# Side-chain swaps in a nanobody against a Bacillaceae hydroxyacylglutathione hydrolase

The starting design was a nanobody (VHH) modelled against a largely helical patch of a Zn-dependent hydroxyacylglutathione hydrolase from Bacillaceae. All structures and binding changes described here were predicted by a computational model, and none was observed experimentally.

Target sequence, possibly a single domain of the protein: MVKTISAKEIAQKVINHEDLFILDARNTDDFDDWKIEGRNVKVHNAPYFDLLEGIDPIKDVLPKDQEIYVVCAKGGSSEFVAEQIEEAGYPDVYSIEGGMKAGVNI

Starting nanobody: EVKLVESGGGLVQPGGSLRLSCAASGSIRAFETIGWYRQTPGKQRDLVADITRRGSTNYGDSVKGRFTISRDNTKNTVYLQMNSLKPEDTAVYYCYGKLFDGRPYWGQGTQVTVSS

The two are predicted to dock like this:
Amino acid sequence: MVKTISAKEIAQKVINHEDLFILDARNTDDFDDWKIEGRNVKVHNAPYFDLLEGIDPIKDVLPKDQEIYVVCAKGGSSEFVAEQIEEAGYPDVYSIEGGMKAGVNI
Amino acid sequence: EVKLVESGGGLVQPGGSLRLSCAASGSIRAFETIGWYRQTPGKQRDLVADITRRGSTNYGDSVKGRFTISRDNTKNTVYLQMNSLKPEDTAVYYCYGKLFDGRPYWGQGTQVTVSS
Repeated sequence: MVKTISAKEIAQKVINHEDLFILDARNTDDFDDWKIEGRNVKVHNAPYFDLLEGIDPIKDVLPKDQEIYVVCAKGGSSEFVAEQIEEAGYPDVYSIEGGMKAGVNI
Repeated sequence: EVKLVESGGGLVQPGGSLRLSCAASGSIRAFETIGWYRQTPGKQRDLVADITRRGSTNYGDSVKGRFTISRDNTKNTVYLQMNSLKPEDTAVYYCYGKLFDGRPYWGQGTQVTVSS
């Protein structure tokens, strides 16, 4: 039900220097090891385990007037997090299909 | 921390029915798989039924055709409808949720007793 976007499309947006906000729902160790980066990319790490009872922990960092792209390792937990964000009233939230394992590399 | 709380257990005669509920303190859509296990004294917990995030169901052989798992995502609740109950269905029934990385969550259990 939540909107999705391909990893390839995200990679192209990064290469094209588009303004992106990415919420990375992976564990902090995985995020510290490797993350999406780019000239106009803002990335915030919020492990999905911290969001199981709602998104209050991240509401102050989520942009209200920009698209939000949620990524995880395989795609399942990012769909869950994106759904919670959408239900909290953010109209433009996407889950990145297949997560970081689908080849979102820069 | 997410909690799973069972209800609906009790005493019922053979051939009777019960409906168990498992309420989650957070969204049940957080779980890759959520469902029910049961345990009799001295034995391991056995799968009764589970349901995946995508709605695929799986049942233990001894309960197929008699038990039905369902969920209500808006109430964050998973149900087990138990029909045609037999004495061998007597057990403690546990709600079980598995997160996408395999981390398990268990309820405290509810007793179901099938006796004439």

Residues are numbered sequentially along each chain, without an antibody numbering scheme. In the binder's CDR1, Ser27 and Ala30 rested against target Phe80, Ala30 made a backbone hydrogen bond to target Tyr48, and Arg29 formed salt bridges with target Glu83 and Glu87. Arg53 in CDR2 paired with target Glu79 and Glu83 and also met Phe80.

In CDR3, Leu99 covered target Tyr48, Phe49 and Leu52, Phe100 lay against target Tyr48, Gly76 and Ser77, and Asp101 and Arg103 contacted target Phe49. From the framework, Val2 touched target Leu52 and Ser25 hydrogen-bonded to target Glu53.

Every swap was in the binder. Each variant was built on and compared with the template, meaning the best design up to that point.

## Phe100Leu

Swapping Phe100 for leucine in CDR3 was predicted to weaken binding. The ring had sat against target Tyr48, Gly76 and Ser77, and the variant could not be placed reliably. Glycine leaves the backbone of a helix exposed, so a flat ring may cover this spot better than a branched side chain.

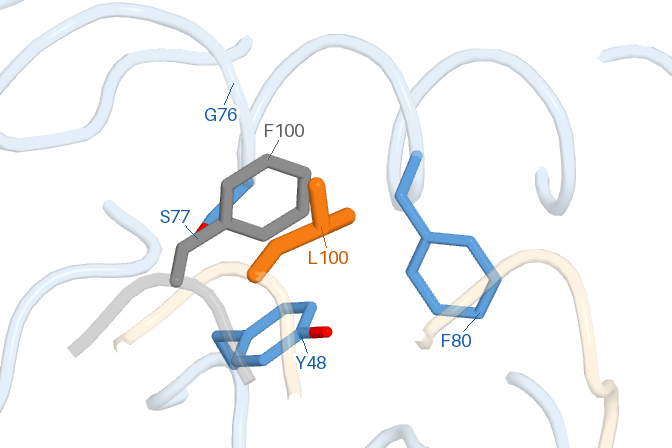
Phe100Leu, with the old side chain in gray, the new one in orange, and target Tyr48, Gly76, Ser77 and Phe80 in blue. Only one of the repeated predictions is pictured each time, with dashes for its possible hydrogen bonds; only those that persist from model to model count as bonds in the text.

## Ser27Leu, Phe100Tyr and Asp101Phe

Together, Ser27Leu, Phe100Tyr and Asp101Phe ranked about level with the template and were not kept. Leu27 added a backbone-to-backbone hydrogen bond with target Leu52 and contacts with Glu53 and Gln84. Tyr100 kept the old ring's partners, while Phe101 reached target Tyr48 as well as Phe49. Binder Ser25 lost its bond to target Glu53 and binder Arg103 left Phe49, which may have offset the gains.

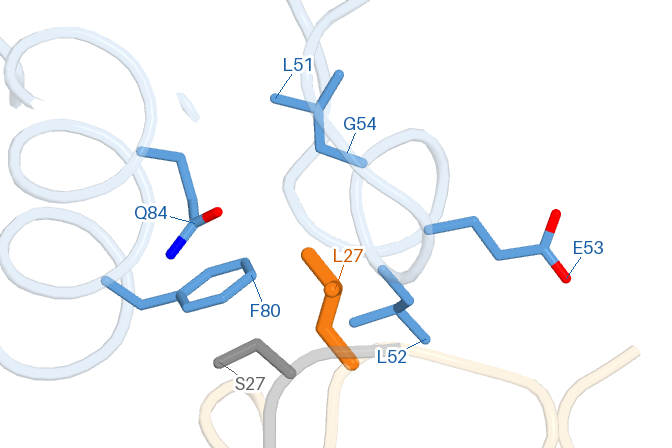
Ser27Leu beside target Leu52, Glu53, Phe80 and Gln84.

## Ala30Tyr and Leu99Ile

The variant carrying Ala30Tyr and Leu99Ile ranked far lower, and its position on the target was uncertain. Ala30 had sat close against target Tyr48 and Phe80, where a tyrosine may not fit. Isoleucine branches nearer the backbone than leucine and could also have disturbed the fit against target Tyr48, Phe49 and Leu52.

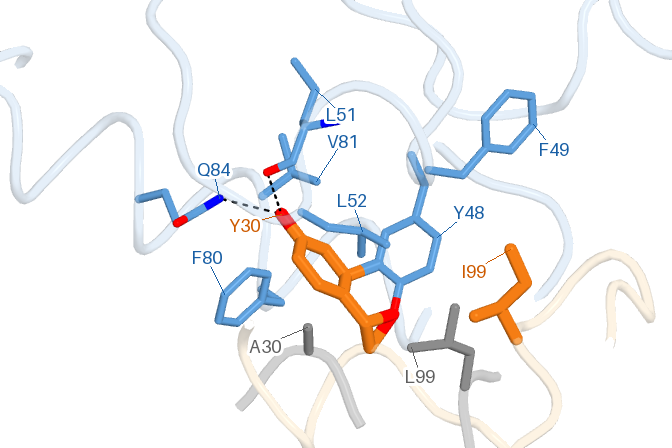
Ala30Tyr and Leu99Ile among target Tyr48, Phe49, Leu52 and Phe80.

## Ser27Asn, Phe100Val and Tyr105Arg

With Ser27Asn, Phe100Val and Tyr105Arg, the nanobody underperformed in silico and gave no dependable complex. Ser27 had contacted target Phe80, and Tyr105 had only grazed target Leu52. Valine removed the ring at binder position 100, as leucine had, making it a plausible cause, although the other swaps may have contributed.

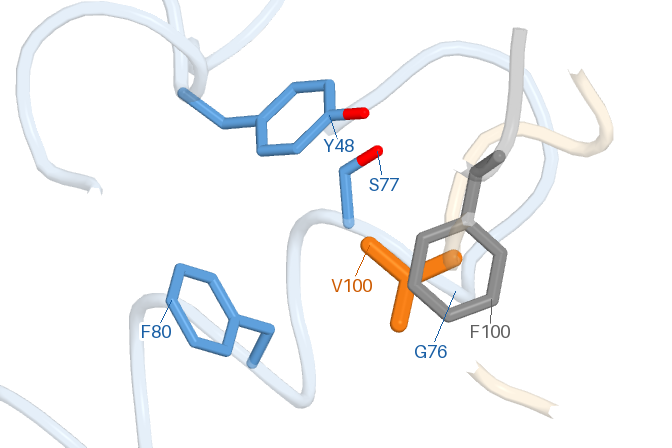
Phe100Val with target Tyr48, Gly76, Ser77 and Phe80.

## Leu99Val and Arg103Tyr

The CDR3 swaps Leu99Val and Arg103Tyr made the design less likely to bind, by the model. Both original residues had leaned on target Phe49. The shorter valine might fail to span that hydrophobic patch, but there was no trustworthy structure to check this against. The starting design remained the template.

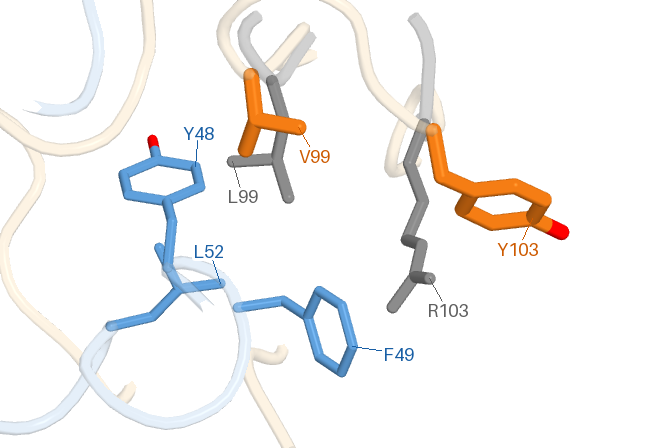
Leu99Val and Arg103Tyr near target Tyr48, Phe49 and Leu52.

## Ser27Leu and Arg53Ser

Pairing Ser27Leu with Arg53Ser gave a variant that ranked higher and became the template. Leu27 again formed a main-chain hydrogen bond with target Leu52 and lay against Glu53, Phe80 and Gln84, covering more surface than serine had. Binder Ser25 again lost its hydrogen bond.

Ser53 made no lasting contact, so the salt bridges from that position to target Glu79 and Glu83 appeared dispensable. Exposed charge pairs often yield little, because water solvates the separated charges well. Neither swap was tested alone, so the credit could not be divided.

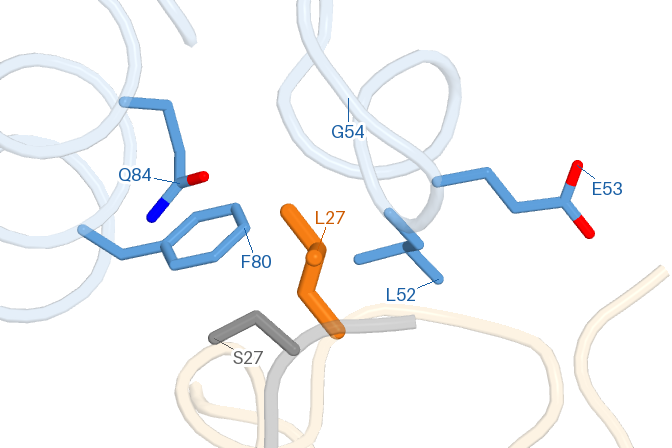
Ser27Leu with target Leu52, Glu53, Gly54, Phe80 and Gln84.

## Phe100Tyr

On its own, Phe100Tyr left predicted binding essentially unchanged and was not adopted. In the template, Phe100 contacted target Tyr48, Gly76 and Ser77 and made a backbone hydrogen bond to Tyr48. Tyrosine held only Gly76 and Ser77, while binder Asp101 gained contact with target Phe49. The site seemed to accept either ring.

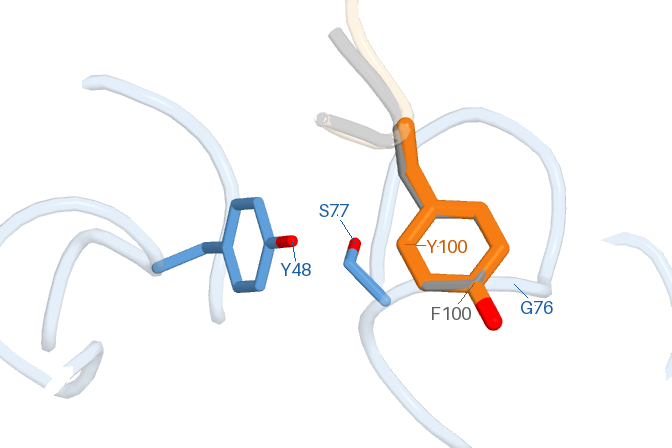
Phe100Tyr beside target Tyr48, Gly76 and Ser77.

## Thr33Ser and Phe100Tyr

Combining Thr33Ser with Phe100Tyr produced much the same ranking as the template, which stayed in place. Neither threonine nor serine at CDR1 position 33 engaged the target consistently. Tyr100 again rested on target Gly76 and Ser77 without Tyr48, so trimming the threonine's methyl group made no evident difference.

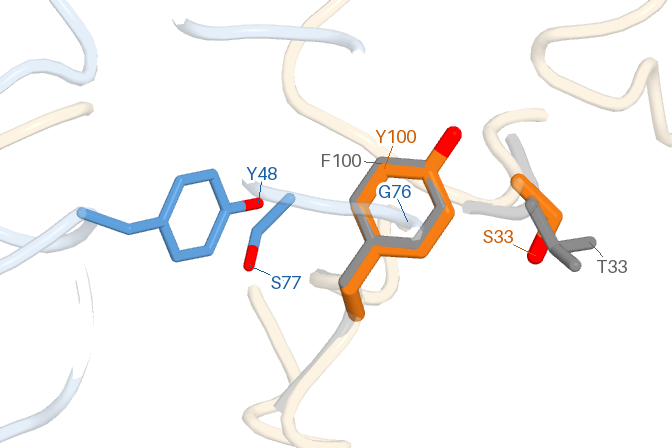
Thr33Ser and Phe100Tyr, shown with target Tyr48, Gly76 and Ser77.

## Arg29Lys, Leu99Val and Tyr105Phe

A variant with Arg29Lys, Leu99Val and Tyr105Phe was predicted to bind more weakly. Lys29 kept target Phe80 and Glu83 but lost the salt bridge to Glu87, perhaps because its compact amine cannot span the glutamates as arginine's broad guanidinium group can. Val99 no longer reached target Phe49, and Phe105 lost the tyrosine's faint contact with target Phe49 and Leu52. Each swap was chemically conservative, yet each gave something up.

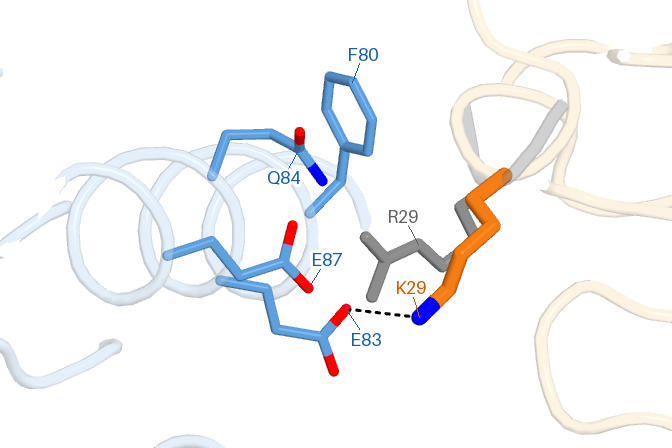
Arg29Lys facing target Phe80, Glu83, Gln84 and Glu87.

## Arg29Tyr, Arg103Met and Tyr105Val

The set Arg29Tyr, Arg103Met and Tyr105Val underperformed by a wide margin in silico, with no convincing placement on the target. Tyrosine lacks the charge that had paired Arg29 with target Glu83 and Glu87, a likely cost. The CDR3 swaps also altered side chains near target Phe49 and may have shared the blame.

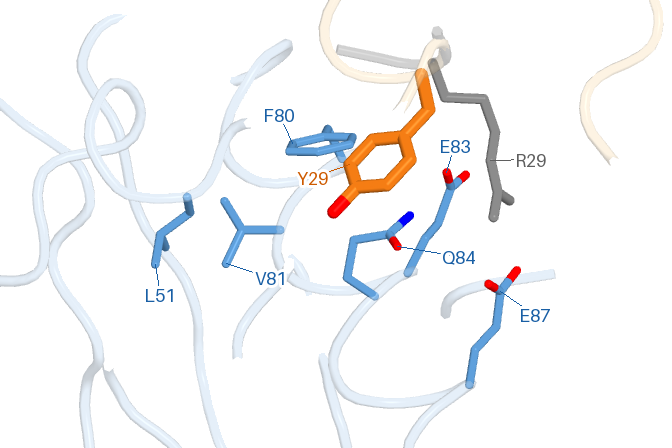
Arg29Tyr, with the variant laid onto the template's pose, near target Phe80, Glu83 and Glu87.

## Gly26Val, Phe100Tyr and Asp101Phe

With Gly26Val, Phe100Tyr and Asp101Phe, the nanobody was predicted to bind far more tightly, and all three swaps were carried forward. Val26 settled against target Leu52 and Glu53, which glycine had only brushed. Tyr100 preserved the contacts of phenylalanine. Whereas Asp101 had skimmed target Tyr48, Phe101 lay across Tyr48, Phe49 and the target loop of Cys72, Ala73 and Lys74. Binder Val2 and Arg103 lost their contacts.

Since Phe100Tyr alone had been neutral, the gain plausibly came from added nonpolar surface at position 26, position 101 or both. The same CDR3 pair had brought no net gain alongside Ser27Leu earlier, so context probably mattered.

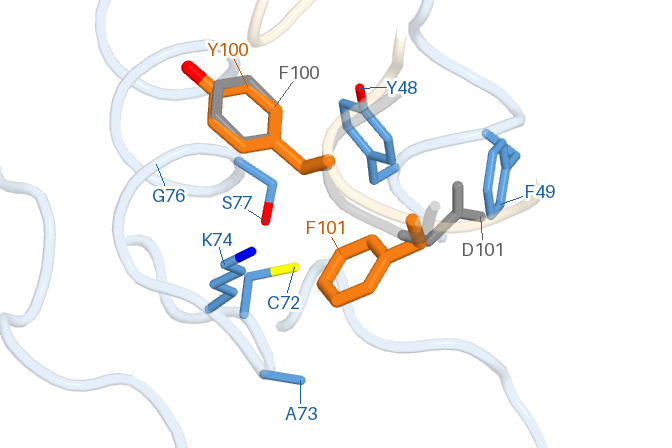
Phe100Tyr and Asp101Phe with target Tyr48, Phe49, Cys72, Ala73, Lys74, Gly76 and Ser77.

## Leu27Phe and Phe101Leu

Introducing Leu27Phe and Phe101Leu lowered the ranking. Phe27 kept the backbone hydrogen bond with target Leu52 but no longer nestled against that residue, and it reached Gly54 instead. Leu101 held target Tyr48, Phe49 and Lys74 while losing Cys72 and Ala73. Both sites stayed hydrophobic, which suggested a poorer match of shape at one or both.

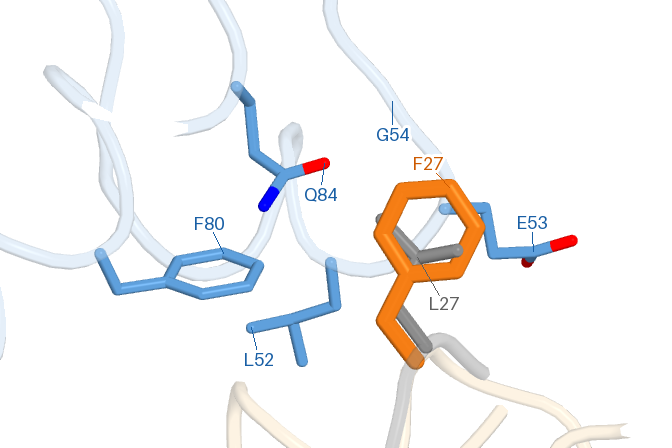
Leu27Phe beside target Leu52, Glu53, Gly54, Phe80 and Gln84.

## Val26Met, Leu27His and Arg29Tyr

The CDR1 swaps Val26Met, Leu27His and Arg29Tyr left the design much less likely to bind, by the model, and no reliable arrangement emerged. They replaced the aliphatic side chains lying on target Leu52 and Glu53 and removed the charge facing target Glu83 and Glu87. Arg29Tyr had now featured in two steep declines, though never alone.

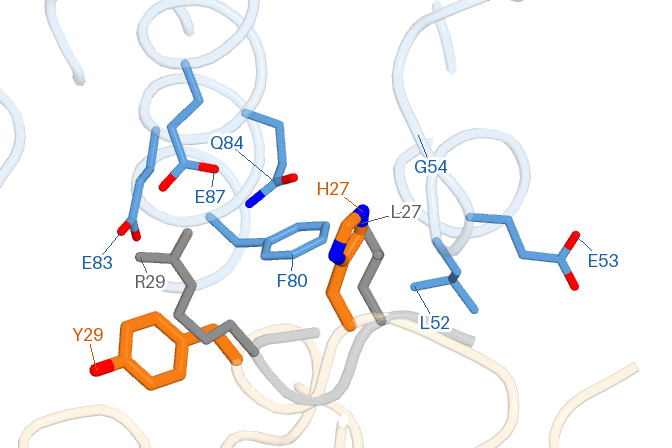
Leu27His and Arg29Tyr near target Leu52, Glu53, Phe80, Glu83 and Glu87.

## Ala30Phe, Arg54Lys and Tyr100Phe

Ala30Phe, Arg54Lys and Tyr100Phe were jointly predicted to weaken binding greatly, and the model could not settle on a complex. In the template, Arg54 of CDR2 touched target Met1 and formed a salt bridge with Glu79. Lysine retains that charge, and phenylalanine had already been tolerated at position 100. Suspicion therefore fell on the bulky ring at position 30, where alanine had fitted closely against target Tyr48 and Phe80.

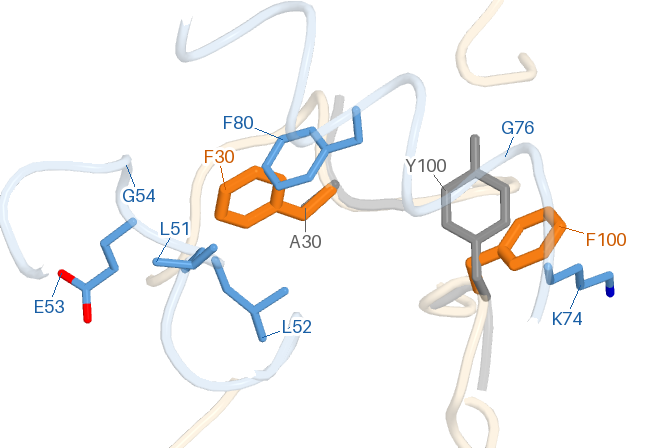
Ala30Phe and Tyr100Phe, with the variant laid onto the template's pose, near target Leu52, Lys74, Gly76 and Phe80.

## Pro104Gln

The single CDR3 swap Pro104Gln outperformed the template in silico and was retained. Neither residue made persistent contact with the target, but neighboring binder Arg103 regained its contact with target Phe49. Removing proline's backbone constraint may have let the loop settle differently, though the contacts did not establish a cause.

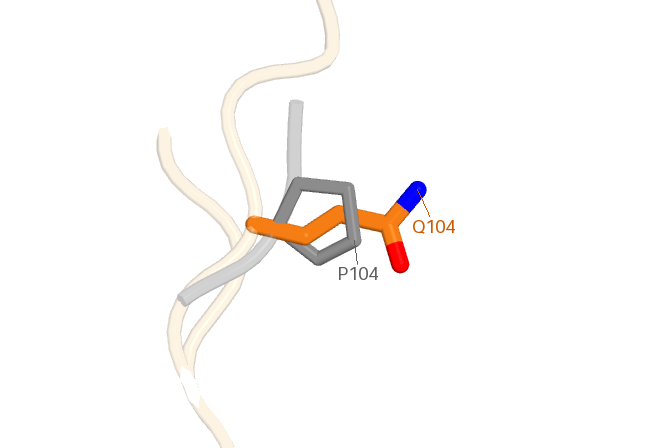
Pro104Gln, with no target residue close enough to be drawn.

## Arg54Lys and Phe101Gly

The variant with Arg54Lys and Phe101Gly ranked on a par with the template and did not replace it. Lys54 kept the salt bridge to target Glu79 but lost Met1. Gly101 gave up all of the ring's contacts, with target Tyr48, Phe49, Cys72, Ala73, Lys74 and Ser77. The contacts did not explain why this cost so little, and the result argued against treating Phe101 as essential.

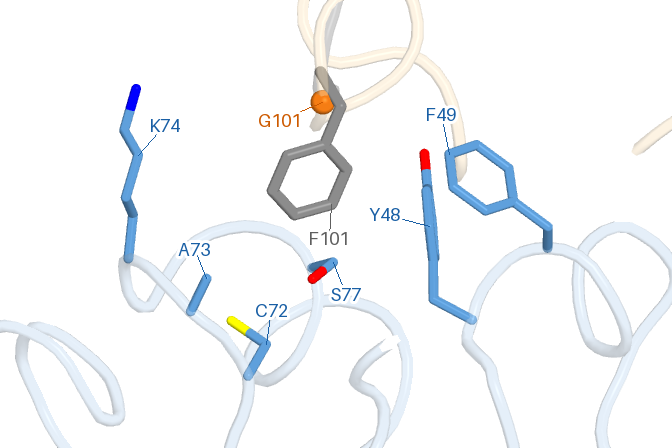
Phe101Gly with target Tyr48, Phe49, Cys72, Ala73, Lys74 and Ser77.

## Val26Arg and Arg29Tyr

After Val26Arg and Arg29Tyr, the design ranked far lower and lacked a credible binding position. A long, charged side chain replaced the valine beside target Leu52 and Glu53, and target Glu83 and Glu87 again lost their cationic partner. Supplying an arginine elsewhere in CDR1 apparently did not compensate.

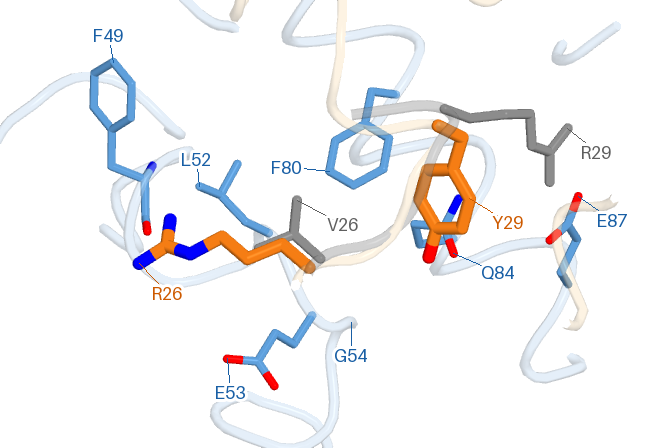
Val26Arg and Arg29Tyr, with the variant laid onto the template's pose, near target Leu52, Glu53, Phe80 and Glu87.

## Arg29Phe and Phe101Glu

Arg29Phe together with Phe101Glu was predicted to weaken binding, so the template stood. Phe29 still touched target Phe80 but could not form salt bridges with Glu83 and Glu87. Glu101 made only glancing contact with target Ala73 and Ser77. Both swaps made the binder more negative, which may suit this glutamate-rich surface poorly.

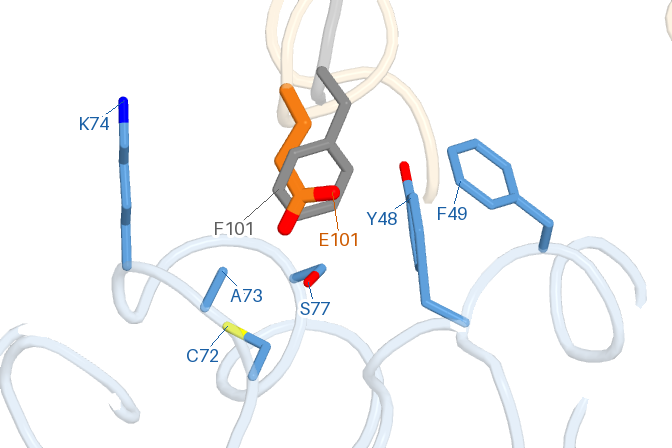
Phe101Glu with target Tyr48, Phe49, Cys72, Ala73, Lys74 and Ser77.

## Gly26Val, Ser27Leu, Arg53Ser, Phe100Tyr, Asp101Phe and Pro104Gln

The best design overall was the template established by Pro104Gln, which carried these six swaps. It ranked far higher than the starting design, and its interface was predicted with moderate confidence.

Final nanobody: EVKLVESGGGLVQPGGSLRLSCAASVLIRAFETIGWYRQTPGKQRDLVADITSRGSTNYGDSVKGRFTISRDNTKNTVYLQMNSLKPEDTAVYYCYGKLYFGRQYWGQGTQVTVSS

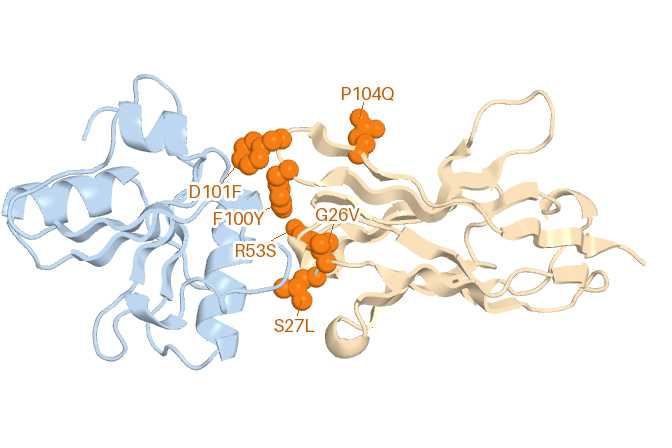
The whole final complex, with the target in pale blue, the binder in pale orange and the side chains that differ from the start as orange spheres.

## What this target wants from a binder

In CDR1, the predictions favored aliphatic side chains followed by a well-placed positive charge: Val26 and Leu27 against target Leu52 and Glu53, and Arg29 spanning target Glu83 and Glu87. A small Ala30 suited the space by target Tyr48 and Phe80. In CDR2, arginine or lysine at position 54 could pair with target Glu79, while Arg53 was expendable.

In CDR3, the model preferred Leu99 on target Phe49 and Leu52, either phenylalanine or tyrosine at position 100 over target Gly76 and Ser77, and glutamine over proline at 104. Phe101 made broad contact, although a variant with glycine there ranked similarly.

The clearest single change to avoid was trading the ring at binder position 100 for an aliphatic side chain. On evidence from combined swaps only, the predictions also disfavored replacing Arg29, putting a bulky ring at position 30, and using valine or isoleucine at position 99.